Mutating an antibody Fv against a bacterial tRNA-specific adenosine deaminase

The target was a bacterial tRNA-specific adenosine deaminase, an enzyme that converts adenosine to inosine in tRNA. The site lay mainly on helices near the two ends of its sequence and mixed hydrophobic side chains with charged ones. All structures were predicted, and every binding outcome was computed from them rather than measured.

Target sequence: MNHEYFMNEALIEAKKALAKNEVPIGAVIVREGEIIGRGHNLCETNNDATAHAEIMALRNAGQGLGTWRLNGALIYVTIEPCPMCAGALINSRIETVVYGADEPKFGSAGSQINLLQFPGFNHQVRIIAGIQKEECENLIKGFFKTLRERKKK

Starting Fv: VH: EVQLVESGGGLVQPGGSLRLSCAASGFDVDVYYIHWVRQAPGKGLEWVASILESVGLTSYADSVKGRFTISADTSKNTAYLQMNSLRAEDTAVYYCARRELGLRSEGSIFGFDYWGQGTLVTVSS VL: DIQMTQSPSSLSASVGDRVTITCRASQSIDGDLLAWYQQKPGKAPKLLIYSADKLQSGVPSRFSGSRSGTDFTLTISSLQPEDFATYYCQQIDDLYSLTFGQGTKVELK

Predicted complex (target, then binder):
Amino acid sequence: MNHEYFMNEALIEAKKALAKNEVPIGAVIVREGEIIGRGHNLCETNNDATAHAEIMALRNAGQGLGTWRLNGALIYVTIEPCPMCAGALINSRIETVVYGADEPKFGSAGSQINLLQFPGFNHQVRIIAGIQKEECENLIKGFFKTLRERKKK
Amino acid sequence: EVQLVESGGGLVQPGGSLRLSCAASGFDVDVYYIHWVRQAPGKGLEWVASILESVGLTSYADSVKGRFTISADTSKNTAYLQMNSLRAEDTAVYYCARRELGLRSEGSIFGFDYWGQGTLVTVSS
Amino acid sequence: DIQMTQSPSSLSASVGDRVTITCRASQSIDGDLLAWYQQKPGKAPKLLIYSADKLQSGVPSRFSGSRSGTDFTLTISSLQPEDFATYYCQQIDDLYSLTFGQGTKVELK
């Protein structure tokens, strides 16, 4: 399993979000070495606070497979999942989350809290952090720096 | 005031190389999209390449991929288009233009609000 | 790639006429990702309309943009002598394909 290859695919999704003036977060879902779902942030486009990259990728995979249970699948996401997305990964039976950049304020794969491996839940998700971390960080931090510097004029 | 000034155009033989410059003033080149757009004599506008330096993003039209490279030097506040393996069909006036990055909820997806005057590239033997 | 087809490719009009130029996308696009430009001979293009229907600062109010499905329209409500020019639409929906229409030349009758 080449984690760097699939994180690069998630970065391609993030750049699609950037092109749409969305926060540039991307995700791909992989099972048995094949991408089965893709998504990027569409919160602004859809006026939908839940339209995170992970949720969009989960919906895409579910629609394509005709099932909502994604046992044995990995999700690659450019930023550490928030609490909402962590819950969605658990509910969908994702086996492993692979993420690039930490989310220190809202991250739920270890930065603020680890919801994904809470032993009281009915499913736990394996965590691989820091894949393509620098590239993922540069994209998201560059985006917010640009927005702040544009507004200061 | 916001200005973009292109330079570096000229006559070049097929297979040759040329570097265009887009000197920006009145704004920081690294936090705006910079685009190159060309117009062959008597023809319409054709997008060529884009850069958003602050996020490390570059993109290219299919007609120039592998031959052209867009870049920026923030210390000089200048964007560049390196053109290699030039062909007769690359003959055009080359404009640089800027576009503001926005967030969609802020109301608008912006157009190319400032353009330079253009620099002519002629590819002829 | 998304192709943008403008119609008409040219038109003749008199000062005071209402002029309508149409740009059609080859497939569905986000309507907020379309701009209109004016270009006079020997000059760089000038942005008129962004986000399909928003007037750029300094552009006269006789210019307006609208959308119906994949059809985008630029309207000049009362043509002025300075409006004889070529007009281009542009979609910005994909960083990899920032496509312009082929242009519409507006000439004095």

Numbering ran sequentially along each chain. At the start, heavy-chain CDR-H2 touched target Lys15, Leu139, Gly142, Phe143 and Thr146, while CDR-H3 reached from target Asn21 and Glu44 to Arg150 and Lys151. Light-chain Leu95 rested on target Ala19.

1. Heavy-chain L103F changed a CDR-H3 leucine that lay against target Glu44 and Phe143. With L103F applied, predicted binding was greatly enhanced, and the mutant became the running best. The phenylalanine kept both contacts and added target Val23 and Leu147, so the larger ring probably filled this hydrophobic patch better. Heavy-chain Tyr33 and Arg99 also gained hydrogen bonds to the backbone of target Leu18 and Ala19, respectively.

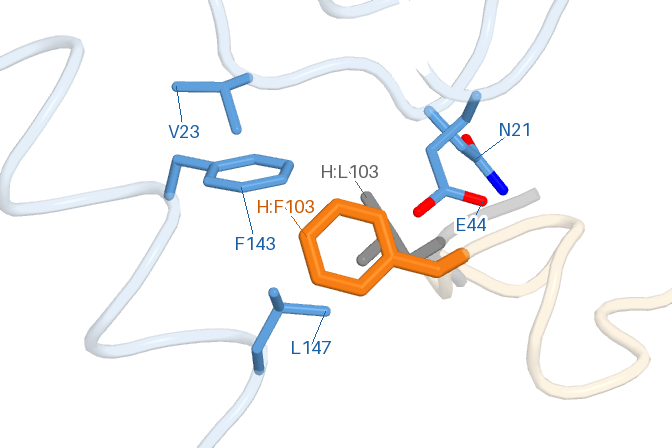
Heavy-chain L103F, with the old side chain in gray, the new one in orange, and target Asn21, Val23, Glu44, Phe143 and Leu147 in blue. The close-ups each come from a single predicted structure, whose polar contacts are dashed; the description keeps to bonds found in a majority of the models.

2. Heavy-chain D30E lengthened a CDR-H1 aspartate that had no consistent contact with the target. Our model suggested that D30E severely hindered recognition, and it was dropped. The mutant could not be placed on the target with confidence, and the contacts offered no explanation for so large an effect.

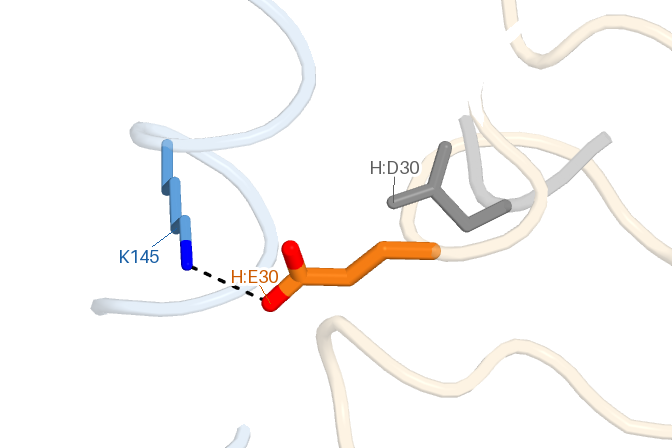
Heavy-chain D30E and target Lys145.

3. This mutant combined heavy-chain Y33F and E53R with light-chain L95I. Heavy-chain Tyr33 had hydrogen-bonded to the target Leu18 backbone, heavy-chain Glu53 had no regular partner, and light-chain Leu95 had touched target Ala19. Introducing the three gave a large improvement in predicted binding, and all were carried forward. Heavy-chain Phe33 now met target Ala19, light-chain Ile95 covered target Lys16 and Ala19, and light-chain Tyr96 reached target Ile12. Heavy-chain Arg53 still had no partner. Better nonpolar coverage of this helix may have helped, but no single mutation could be credited.

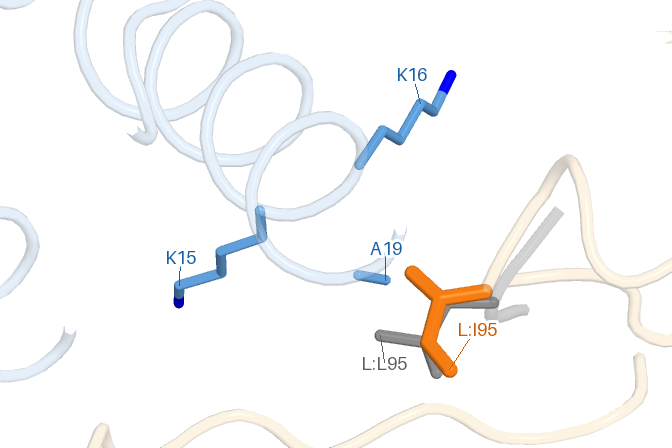
Light-chain L95I with target Lys15, Lys16 and Ala19.

4. Heavy-chain S54R and L57V both altered CDR-H2, where the serine had hydrogen-bonded to target Thr146 and the leucine had leaned on target Lys15. When they were introduced, the modelled complex was much weaker, and the running best stood. The valine touched target Lys15 and Leu18. The arginine lost the hydrogen bond and brought its positive charge near target Lys145, a plausible cause, although it was not tested alone.

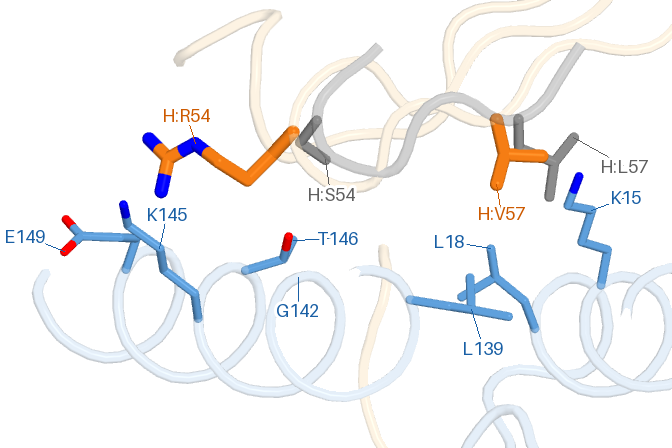
Heavy-chain S54R and L57V with target Lys15, Leu18, Lys145 and Thr146.

5. Heavy-chain L52F and F110V came with light-chain D93T. Heavy-chain Leu52 had only grazed target Leu18, heavy-chain Phe110 had contacted target Lys20 and Asn21, and light-chain Asp93 had formed a salt bridge with target Lys20. The prediction for the trio was unfavorable, and it was discarded. The new phenylalanine found target Thr146, but the valine kept only target Asn21, and the threonine merely brushed target Lys16 and Lys20. Losing the charge pair may have contributed.

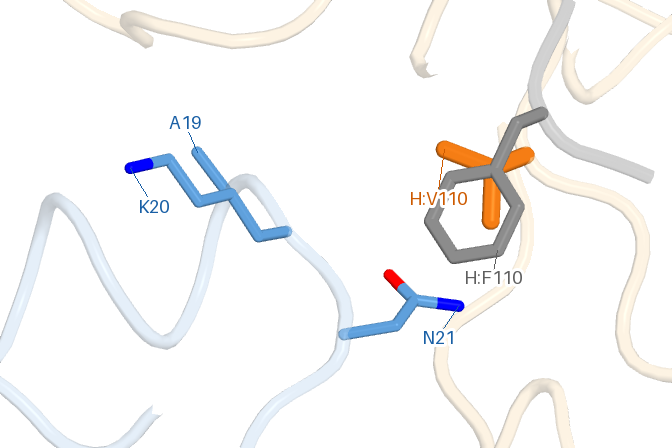
Heavy-chain F110V with target Ala19, Lys20 and Asn21.

6. Heavy-chain F33Y, L52P and S54G replaced residues that had, respectively, touched target Ala19, skimmed target Leu18 and hydrogen-bonded to target Thr146. Frankly, this mutant looked like a long step backward in the predictions, and it was not kept. No reliable pose emerged. Tyrosine had been tolerated earlier, so suspicion fell on the proline and glycine, which could have reshaped CDR-H2 while removing the serine hydroxyl.

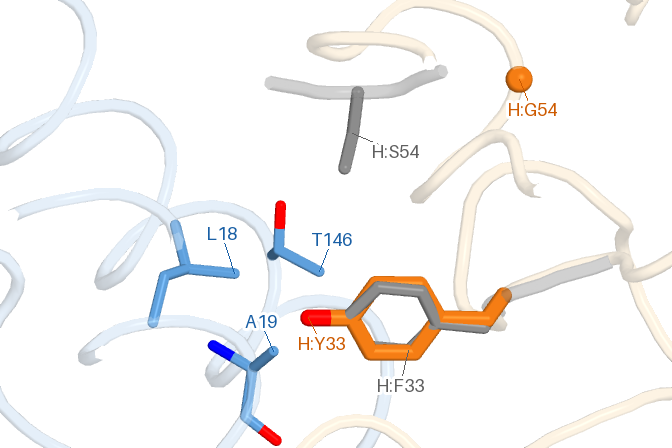
Heavy-chain F33Y and S54G, laid onto the earlier design's pose, with target Leu18, Ala19 and Thr146.

7. Heavy-chain F33V shrank the side chain resting on target Ala19. With F33V applied, binding was expected to fall sharply, and the phenylalanine stayed. The valine made no lasting contact, while heavy-chain Val55 lost target Leu18 and heavy-chain Leu101 lost target Leu147. The ring probably both reached the helix and supported the neighboring loops.

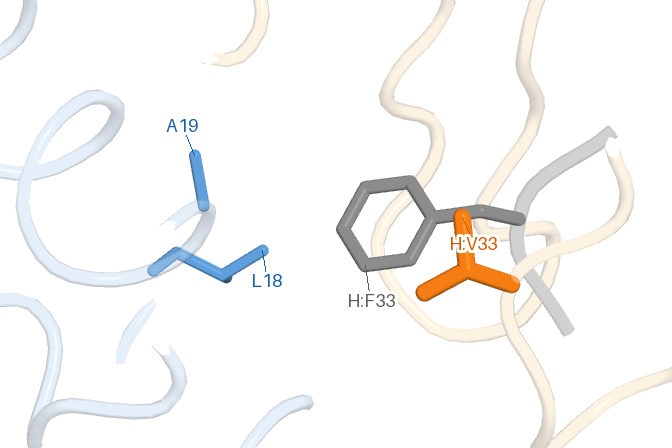
Heavy-chain F33V with target Leu18 and Ala19.

8. Heavy-chain D30E was paired with heavy-chain R104K. The aspartate had no stable partner, while the arginine had lain along target Asn21, Glu44 and Thr45. Our model suggested that the pair strongly hindered recognition, and the running best was unchanged. The glutamate stayed unengaged, and the lysine made backbone-mediated hydrogen bonds with target Glu44 and Thr45. These contacts did not explain the decline, but D30E had fared badly alone and may have been responsible.

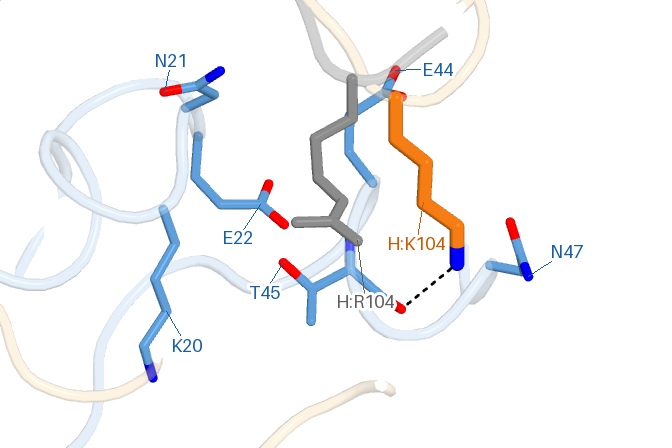
Heavy-chain R104K with target Asn21, Glu44 and Thr45.

9. Light-chain L33G removed a CDR-L1 side chain that had pressed against target Lys20. Introducing it brought a steep decline in predicted binding, and it was set aside. The glycine no longer held a target contact, and heavy-chain Phe33 lost target Ala19. The leucine had probably covered the hydrocarbon stem of the lysine and helped seat the Fv.

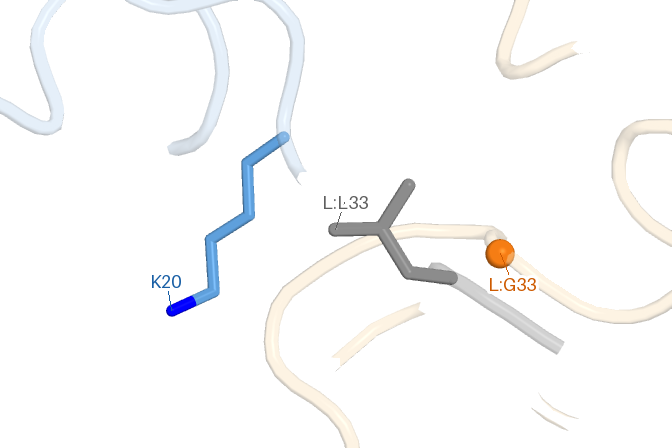
Light-chain L33G and target Lys20.

10. Heavy-chain S54L and R99Q were made with light-chain Y96L. The serine had hydrogen-bonded to target Thr146, the arginine had done so to the target Ala19 backbone, and the tyrosine had spanned target Ile12, Lys15 and Lys16. When all three were introduced, the computed complex was far weaker, and none was retained. Its pose was too uncertain for contacts to be read. Disturbing three anchors at once probably cost too much, but their shares could not be separated.

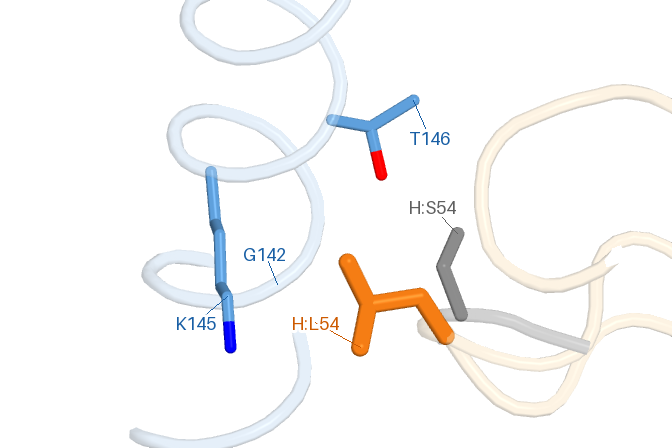
Heavy-chain S54L with target Gly142, Lys145 and Thr146.

11. Light-chain L33F enlarged the leucine beside target Lys20. For target binding, L33F was predicted to be unfavorable, so the leucine remained. The ring kept target Lys20 and reached target Thr45, which heavy-chain Arg104 no longer touched. Given the larger loss with glycine, this position seemed to need a hydrophobic side chain, with leucine fitting better than a ring.

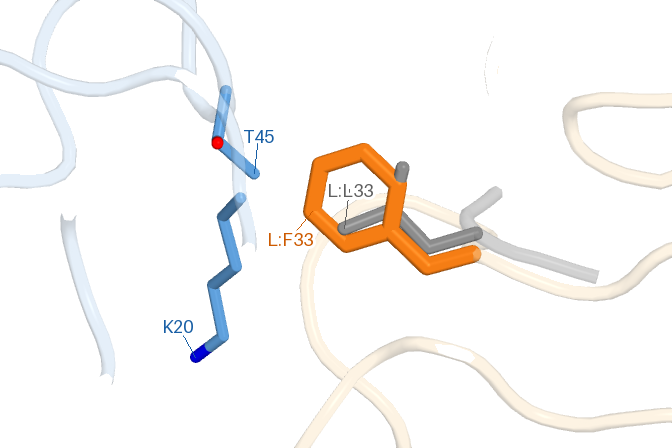
Light-chain L33F with target Lys20 and Thr45.

12. Heavy-chain L57W and L101S changed two leucines. The first had touched target Lys15. The second had nestled among target Asn21, Phe143, Thr146 and Leu147, with a backbone hydrogen bond to target Arg150. In the model, this mutant looked like a major step backward, and it was abandoned. The tryptophan still touched only target Lys15, and the serine kept just the backbone bond. Emptying the hydrophobic patch was the likelier cause, though neither mutation was isolated.

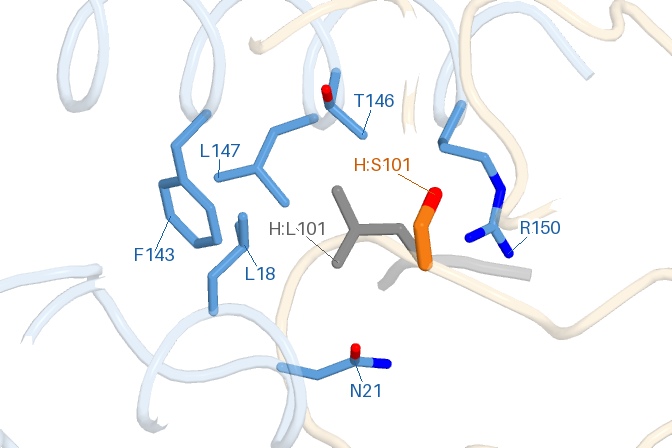
Heavy-chain L101S with target Leu18, Asn21, Phe143, Thr146, Leu147 and Arg150.

13. Heavy-chain R104S and F110Y both fell in CDR-H3. The arginine had contacted target Asn21, Glu44 and Thr45, and the phenylalanine had contacted target Lys20 and Asn21. With both applied, predicted binding was enhanced, and this mutant became the running best. Neither new residue touched the target consistently. Instead, heavy-chain Leu101 gained target Leu18, and heavy-chain Phe103 gained target Asn21 and Glu44 while losing Leu147. The pair may have acted indirectly, by letting the loop settle differently.

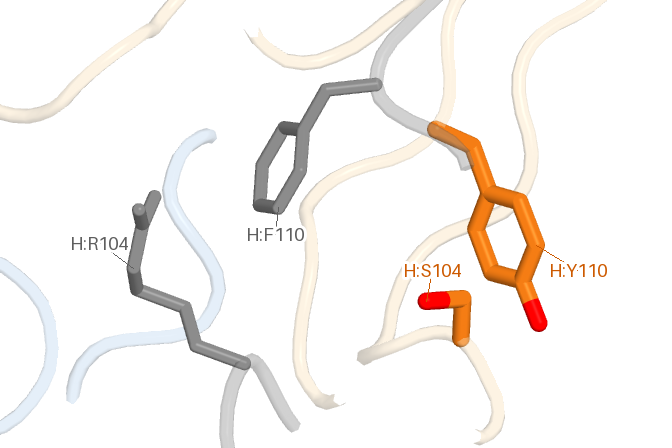
Heavy-chain R104S and F110Y, with the old binder laid onto the new pose and no target residue near enough to be drawn.

14. Heavy-chain S54T and L57F were combined with light-chain Y96F. The serine had hydrogen-bonded to target Thr146, the leucine had touched target Lys15, and the tyrosine had covered target Ile12, Lys15 and Lys16. Our model suggested that the set greatly hindered recognition, and it was not adopted. The replacements largely preserved these contacts, although heavy-chain Leu101 lost target Leu18 and light-chain Ile95 lost target Lys16. Such small shifts did not clearly account for the size of the drop.

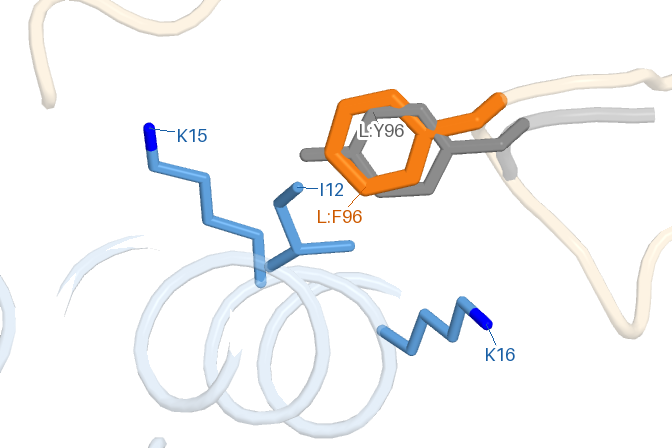
Light-chain Y96F with target Ile12, Lys15 and Lys16.

The best design overall was mutant 13, which carried heavy-chain Y33F, E53R, L103F, R104S and F110Y and light-chain L95I. It had a confidently modelled interface and was predicted to bind far better than the starting Fv.

Final Fv: VH: EVQLVESGGGLVQPGGSLRLSCAASGFDVDVYFIHWVRQAPGKGLEWVASILRSVGLTSYADSVKGRFTISADTSKNTAYLQMNSLRAEDTAVYYCARRELGFSSEGSIYGFDYWGQGTLVTVSS VL: DIQMTQSPSSLSASVGDRVTITCRASQSIDGDLLAWYQQKPGKAPKLLIYSADKLQSGVPSRFSGSRSGTDFTLTISSLQPEDFATYYCQQIDDIYSLTFGQGTKVELK

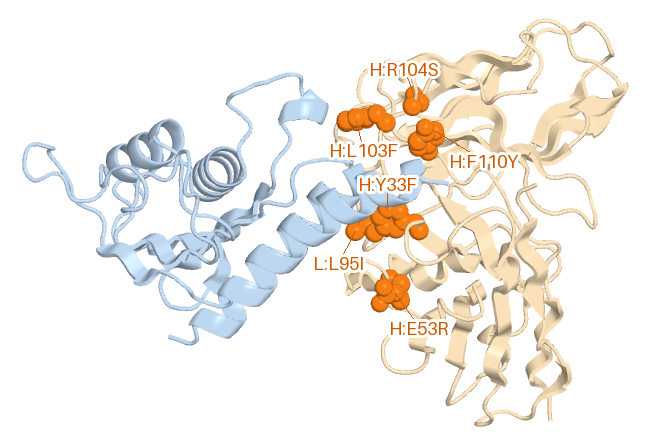
The whole final complex, with the target in pale blue, the binder in pale orange and side chains that differ from the start as orange spheres.

For this target, the predictions favored large hydrophobic side chains in CDR-H3: heavy-chain Leu101 against target Leu18, Phe143, Thr146 and Leu147, and heavy-chain Phe103 beside it, ending up against target Asn21 and Glu44. They also favored nonpolar cover over target Ile12 to Lys20, supplied by an aromatic ring at heavy-chain 33, by heavy-chain Leu57 and by light-chain Leu33, Ile95 and Tyr96.

The best model secured this surface with polar contacts. Light-chain Asp30 and Asp93 paired with target Lys20, heavy-chain Glu100 paired with target Arg150, and heavy-chain Arg99 bonded to the target Ala19 backbone. Heavy-chain Ser54 hydrogen-bonded to target Thr146, and every mutant that replaced it scored worse, though always alongside other mutations. Direct contacts from heavy-chain 104 and 110 appeared dispensable.

The predictions argued against valine at heavy-chain 33, glycine or phenylalanine at light-chain 33, and glutamate at heavy-chain 30. On weaker evidence from combined mutants, they also discouraged a small polar residue at heavy-chain 101, a positive charge at heavy-chain 54 and loss of the acid at light-chain 93.